Nanobody substitutions against an ABM domain-containing protein

The target is an ABM domain-containing protein from Bacillales: MIVAMNTIRIKKGHGEEIIERFQNPKEIGKFEGFLGLEVLKKLNGKDEDQIRICTRWVDEASFNVWLHSPEFKASHSKSAEERENSPLLGADFALLEVAISSDNN

The starting nanobody is: QVQLQESGGGLVQAGGSLRLSCAASAAIFRNFPMGWYRQAPGKERAAAAAALNADYTFAADSVKGRFTISRDNAKNTVYLQMNSLKPEDTAVYYCAAINPFLPELGYWGQGTQVTVSS

Structure prediction before any mutation:
């Protein structure tokens, strides 16, 4: 099982902008091998907000089908109008293997 | 103030090569993944060659093996080496410092035109 984790650093108070974009993740749910999505907000941030967008996949091949799909492709005709004061401070990506998973059962 | 500036576009014959350059501010270069996106006439903007991080890159199938992204950390500059160019590579090429999930919140260059004649 694979976790794709996108870590977004954003000006304090702006983390909700990121969270709102993932309220209805219908398109990714159609992909074979997609297991779920979690959007995590780092608690107790002092100087910035941090949002982690975690998607779970059966394997890396399933993730790569999504990554190369039209649904993932950036479709932003308005992106030529650069946001002069974007709140984004940084972005990072990690592809992780779930080494251990256990339930409290 | 300009945070991303492309250069190196132009007219080239099919089979030719071009290298695009993108100068970035230090803050952008150090904190964001960078890549090259393109928009052909009448089409949506799409990744030509981009990175999610240093170890994970992706490219359009149509450019696989022909386009190479690289960087010069001393100059805060990202390059796109374009070899074996085809007429279908004709597009405006954008340097971008974005997360592919959130392209509208990232940083985009103004674009440079690449035209490949047959």
């Amino acid at each position: 099982m694979i976790v794709a984790m996108n870590t977004i650093r954003i000006k304090k108070g702006h983390g909700e902008e990121i969270i709102e974009r993932f309220q209805n993740p219908k398109e990714i749910g159609k992909f074979e091998g997609f297991l779920g999505l979690e959007v995590l907000k780092k608690l107790n941030g002092k100087d910035e907000d941090q949002i982690r967008i975690c998607t779970r996949w059966v394997d890396e091949a399933s993730f790569n089908v999504w990554l190369h799909s039209p649904e993932f492709k950036a479709s932003h005709s308005k992106s030529a109008e650069e946001r002069e004061n974007s709140p984004l401070l940084g972005a990072d990506f990690a592809l992780l293997e779930v080494a251990i998973s256990s339930d409290n059962n | 103030q300009v945070q991303l500036q492309e250069s190196g576009g132009g007219l080239v014959q099919a089979g030719g090569s071009l290298r695009l350059s993108c100068a970035a501010s230090a803050a952008i270069f150090r904190n964001f993944p960078m890549g090259w996106y393109r928009q052909a006439p009448g089409k949506e903007r799409a990744a030509a060659a981009a990175a999610l991080n240093a170890d994970y890159t992706f490219a359009a199938d149509s450019v696989k093996g022909r386009f190479t992204i690289s960087r010069d950390n001393a100059k805060n500059t990202v390059y796109l080496q374009m070899n074996s160019l085809k007429p279908e590579d004709t597009a405006v090429y954008y340097c971008a410092a974005i997360n592919p999930f959130l392209p509208e919140l990232g940083y985009w260059g103004q674009g440079t035109q690449v035209t490949v004649s047959s």

All structures and changes in binding described here are computed predictions, not measurements.

Step 1. The binder receives L52→V/F101→H/L105→F. Originally, L52 touches target L67 and F93, F101 meets target N6, W66 and F72, and L105 meets target R21, S86 and L88. Predicted binding goes down. H101 hydrogen-bonds to target T55, but V52 leaves target L67, the pose shifts, and binder N31 loses its hydrogen bonds. These losses may outweigh the new bond.

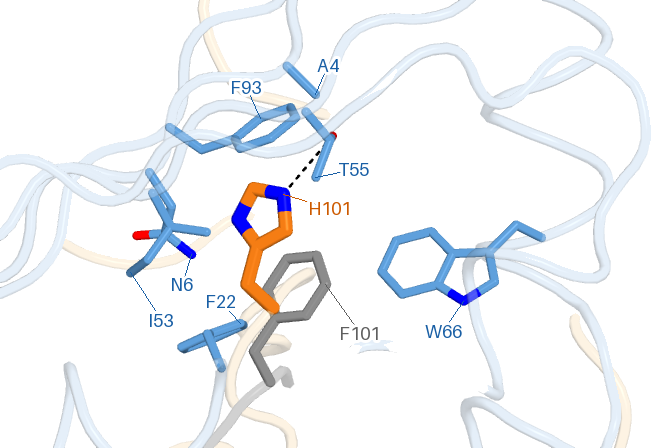
F101→H is shown near target T55 and W66, with the old side chain gray, the new one orange and target residues blue. Only one of the repeated predictions is pictured each time, with dashes for its possible hydrogen bonds; a bond that most other predictions lack is treated as absent in the text.

Step 2. In F58→W/Y107→F, binder F58 starts against target L67 and F72, while Y107 hydrogen-bonds to the backbone of target L88. Introducing the pair decreases predicted affinity. W58 trades target F72 for H68 and K73, and F107 lacks the hydroxyl for that bond. Either change could be responsible.

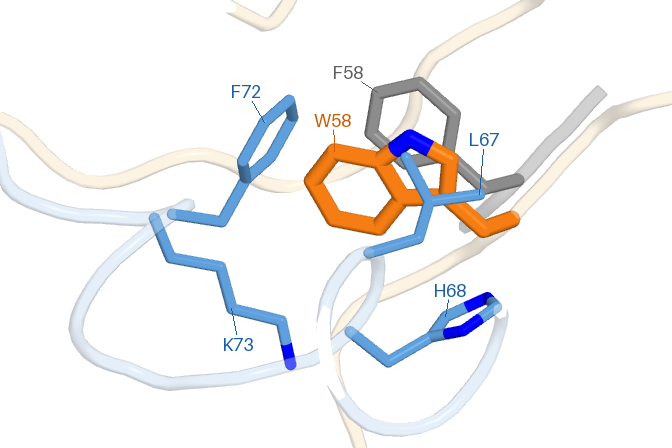
F58→W is shown with target L67, H68, F72 and K73.

Step 3. L52→I/G106→Y/Y107→F revisits binder L52 and Y107 and enlarges a glycine that grazes target L88. The variant is predicted to be a far worse binder than the starting design. No reliable pose emerges, so contacts cannot explain the loss.

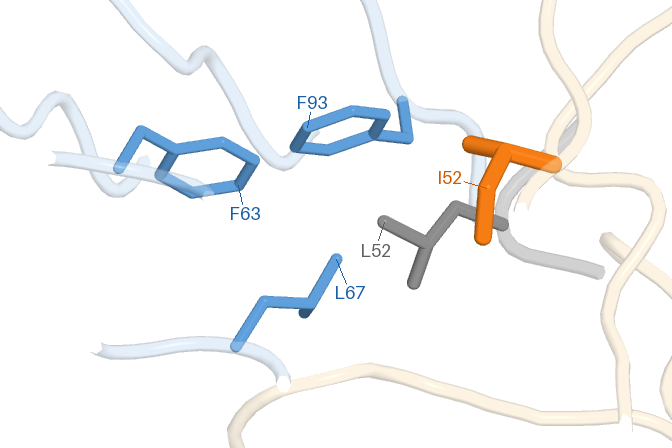
L52→I is shown with target F63, L67 and F93.

Step 4. Next comes Y56→R/N99→L/P100→T. Binder Y56 lies against target F63, L67, F93 and L95, N99 hydrogen-bonds to target N6, and P100 touches target F72. The substitutions render the binder about equally potent in predicted binding and are not kept. R56 forms a salt bridge with target E60, and T100 hydrogen-bonds to target N6 and H76, perhaps offsetting the lost aromatic packing.

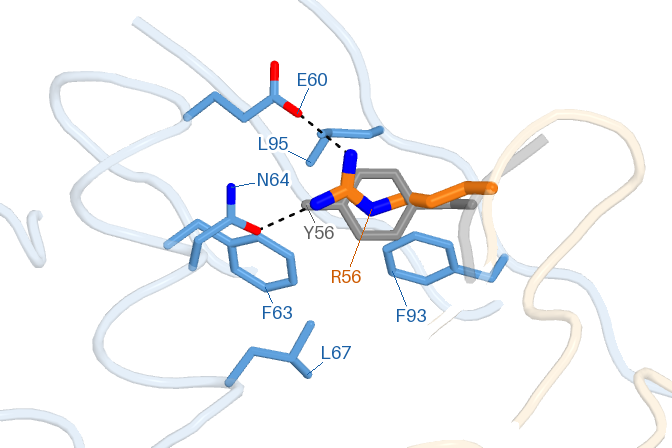
Y56→R is shown with target E60, F63, N64, L67, F93 and L95.

Step 5. L52→Y/P100→V replaces the binder leucine beside target L67 and F93 and the proline beside target F72. The modelled binder becomes stickier, and this is now the best design so far. In a shifted pose, Y52 keeps the leucine's contacts and hydrogen-bonds to target H68. V100 touches target F93 and bonds through its backbone to target N6. The larger ring may help, as may the backbone NH that proline lacks.

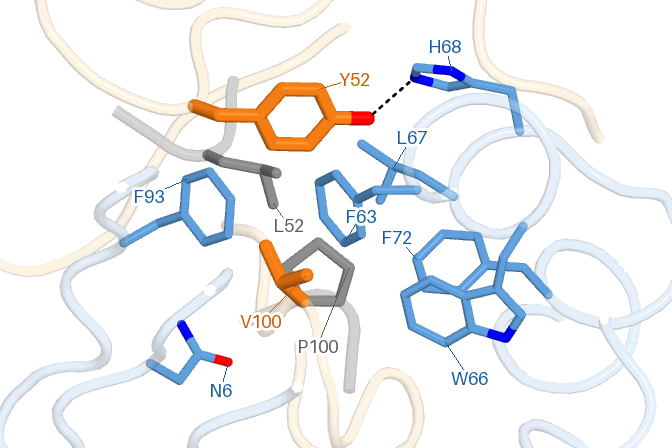
L52→Y/P100→V is shown with target N6, L67, H68, F72 and F93.

Step 6. On this new base, N99→L/L102→W/G106→Y changes binder residues that touch, respectively, target A91, the target patch of I18, R21, F22 and I53, and, faintly, target R83. Computed binding goes down. L99 reaches target I8 and Y106 bonds to target R83, but W102 loses target I18 and I53. The indole may fit this patch poorly.

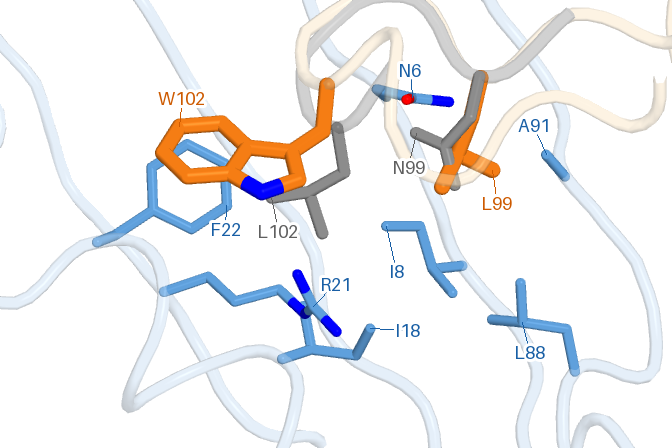
N99→L/L102→W is shown with target I8, I18, R21, F22 and A91.

Step 7. P33→F/P103→L replaces binder prolines: P33 brushes target A91 and F93, and P103 rests on target F72, S75 and H76. Introducing the pair sharply decreases predicted affinity. There is no dependable pose to interpret, though the prolines' rigidity may help shape their loops.

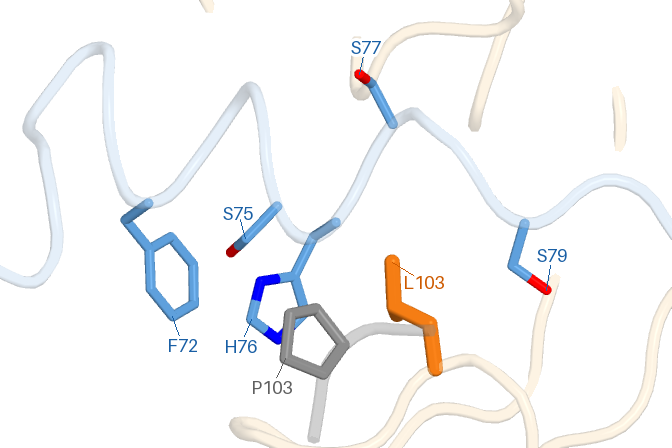
P103→L is shown with target F72, S75 and H76.

Step 8. Y52→R/P103→I/L105→F alters the binder tyrosine bonded to target H68, the proline against target F72, S75 and H76, and the leucine on target R21 and L88. The variant is predicted to bind far worse than the best design so far. The pose shifts and F105 gains contacts, but R52 retains only target F93, and I103 only target H76. The thinner packing at those positions is a plausible cause.

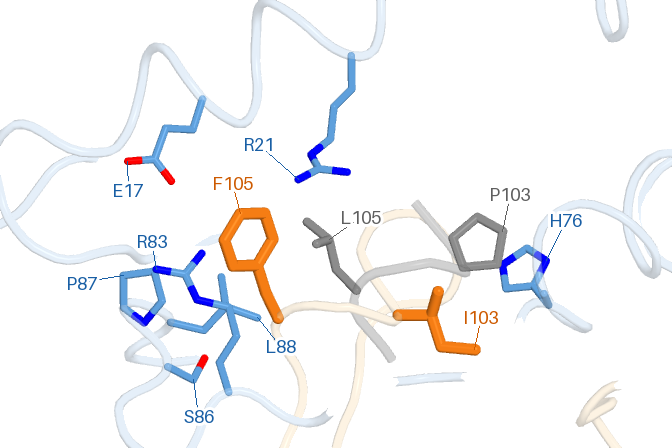
P103→I/L105→F is shown with target R21, H76, R83, P87 and L88.

Step 9. F101→I/P103→L/G106→S lies wholly in the binder's CDR3 loop. F101 sits among target A4, M5, N6, I53, T55, F63 and W66, with P103 by target H76 and G106 near target R83. The set renders the binder far less potent in predicted binding. Its placement is too uncertain to reveal why.

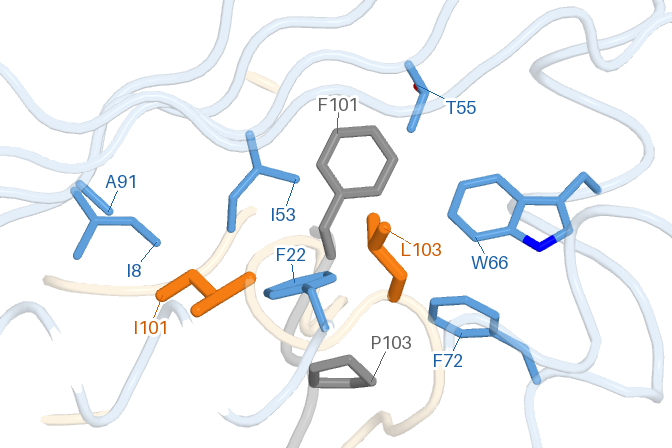
F101→I/P103→L is shown with target I53, T55, W66 and F72.

Step 10. In N53→T/N99→W/G106→Q, binder N53 initially bonds to the backbone of target F93, N99 touches target A91, and G106 skims target R83. The modelled binder becomes much less sticky. T53 loses the bond, Q106 finds no steady partner, and W99 adds target I8. Binder F101 loses target A4 and F63, suggesting that added bulk unsettles CDR3.

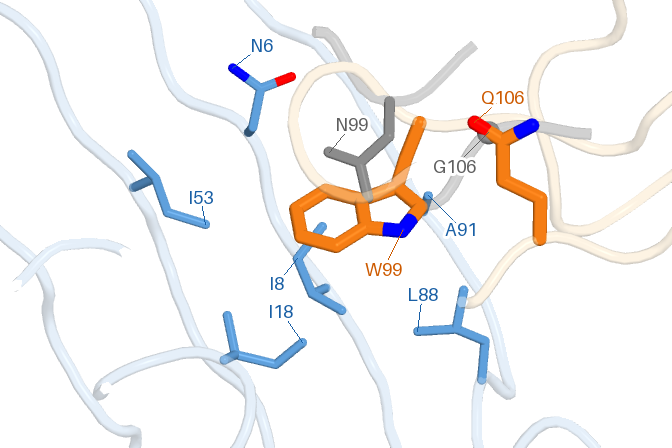
N99→W/G106→Q is shown with target N6, I8, L88 and A91.

Step 11. Y56→F/V100→N/F101→V changes the binder tyrosine bonded to target N64, the valine on target F93, and the ring between target A4 and W66. Predicted binding drops steeply. F56 loses its hydrogen bond, N100 bonds to target N6 but leaves F93, and V101 touches only target N6 and F22. An underfilled hydrophobic pocket probably contributes.

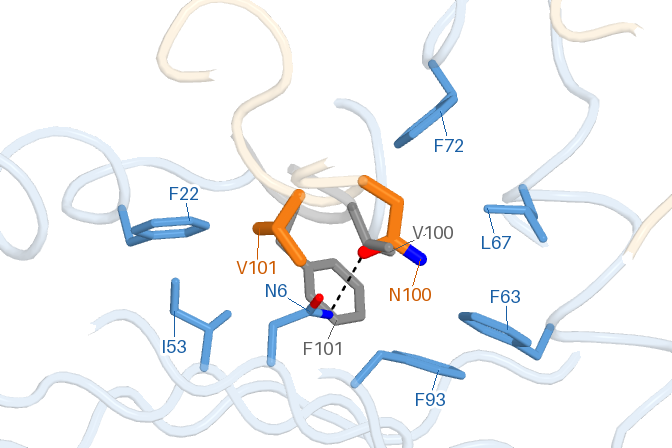
V100→N/F101→V is shown with target N6, F22, I53, F63 and F93.

Step 12. F32→L/L102→F exchanges side chains between binder F32, on target L89, G90 and A91, and L102, on target I18, R21, F22 and I53. Introducing the exchange greatly decreases computed affinity. Without a trustworthy pose, the loss cannot be traced to particular contacts.

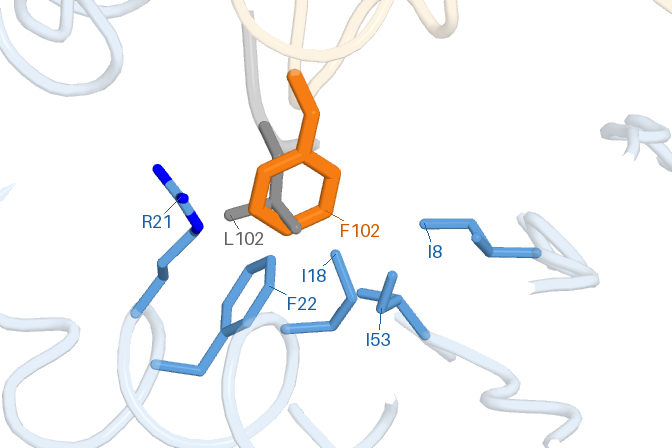
L102→F is shown with target I18, R21, F22 and I53.

Step 13. The substitutions are Y52→F/N99→V/Y107→W. Binder Y52 contacts target L67, H68 and F93, N99 touches target A91, and Y107 touches target R83. The variant is predicted to be a better binder and becomes the best design so far, with V100 retained. F52 gives up the bond to target H68 but gains F72, and V99 meets target I8. W107 lies across target R83, S86 and L88 and bonds to the R83 backbone. Better nonpolar packing and the indole's hydrogen bond may share the credit.

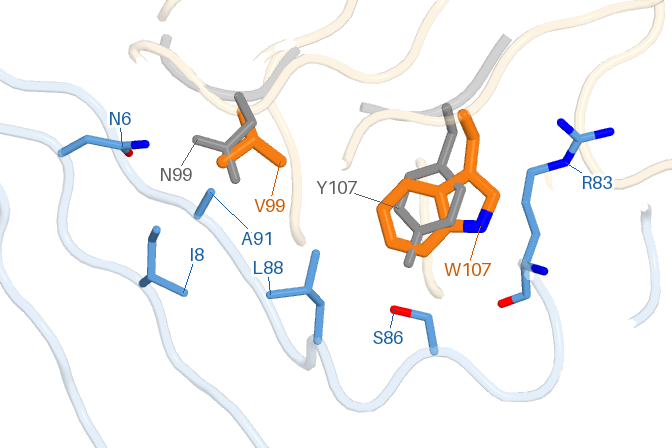
N99→V/Y107→W is shown with target I8, R83, S86 and L88.

Step 14. F101→G/L102→F removes the binder ring seated against target I53, T55, F63 and W66 and places one next door, where leucine touches target F22 and I53. Predicted binding is about as potent as before, and the pair is not kept. G101 makes little contact, but F102 reaches target F22, I53 and W66. The new ring may partly replace the old, although binder E104 loses its salt bridge to target R21.

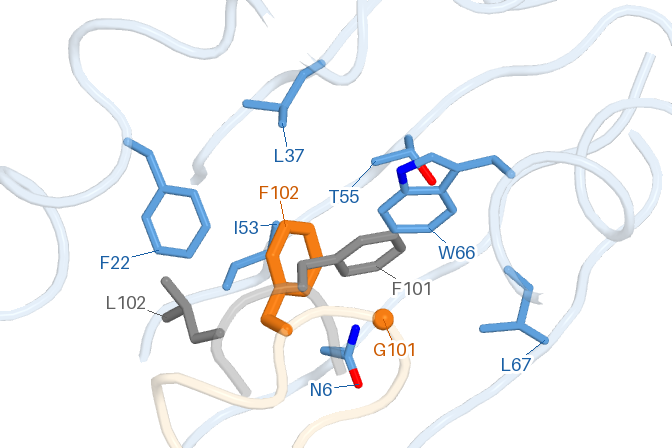
F101→G/L102→F is shown with target F22, I53, T55 and W66.

Step 15. N53→S/F101→G/L102→F repeats that pair and shortens the binder asparagine bonded to the backbone of target F93. The modelled binder is about as sticky as the best design so far, which stays in place. F102 packs as in the previous step, while S53 only grazes target F93. The asparagine's bond therefore seems dispensable in this setting.

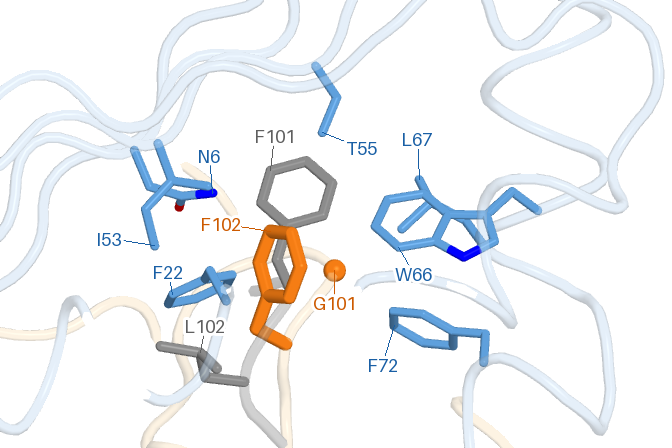
F101→G/L102→F is shown with target F22, I53, W66, L67 and F72.

Step 16. Y56→H/F101→H/L105→F replaces the binder tyrosine spanning target F63, N64, L67, F93 and L95, the pocket ring beside target W66, and the leucine on target R21 and L88. Expected binding goes down. H56 holds only target L95, H101 again bonds to target T55, and F105 adds target I18 and P87. Reduced packing at 56 and a polar ring in a largely nonpolar pocket may both carry a cost.

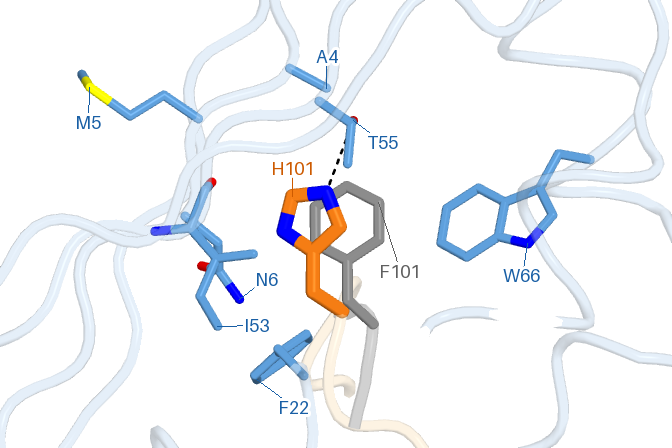
F101→H is shown with target A4, F22, I53, T55 and W66.

The best design overall comes from step 13 and carries L52→F/N99→V/P100→V/Y107→W. It is predicted to bind far better than the start, with moderate confidence in the modelled interface.

Its sequence is: QVQLQESGGGLVQAGGSLRLSCAASAAIFRNFPMGWYRQAPGKERAAAAAAFNADYTFAADSVKGRFTISRDNAKNTVYLQMNSLKPEDTAVYYCAAIVVFLPELGWWGQGTQVTVSS

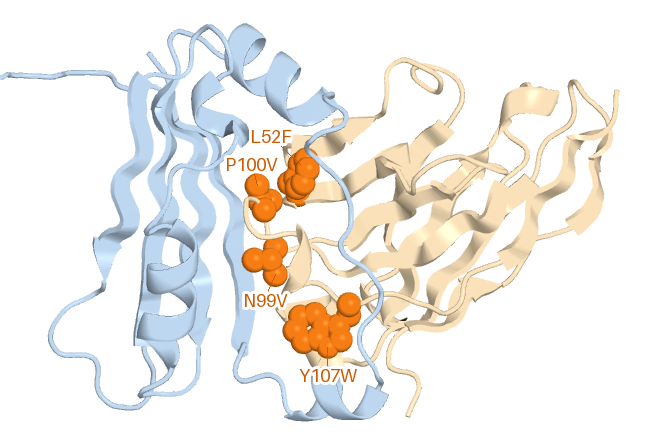
The final complex has the target in pale blue, the binder in pale orange and the side chains that differ from the start as orange spheres.

The predictions favor a largely hydrophobic binding surface, though substitutions always come in groups and individual preferences remain inferences. They favor an aromatic ring at binder position 52 against target L67 and F93, compact valines at 99 and 100 against target I8, N6 and F93, and tryptophan at 107 along target R83, S86 and L88. The target pocket around I53 and W66 appears to want a nonpolar ring, supplied by binder F101 or, about equally well, by F102 beside G101.

Unchanged binder residues complete the interface. F32 lies along target L88 to A91, L102 and L105 flank target R21, and Y56 covers target F63 and L95, although a variant with arginine there holds level. Binder N31, N53 and E104 add polar links to target R9, the F93 backbone and R21, respectively.

The predictions disfavor combinations that put valine, isoleucine or arginine at binder position 52, histidine or a branched aliphatic residue at 101, tryptophan at 58, 99 or 102, or phenylalanine at 105 or 107. Every variant that replaces binder F32, P33, P103 or G106 is also predicted to bind worse, which favors leaving those residues in place.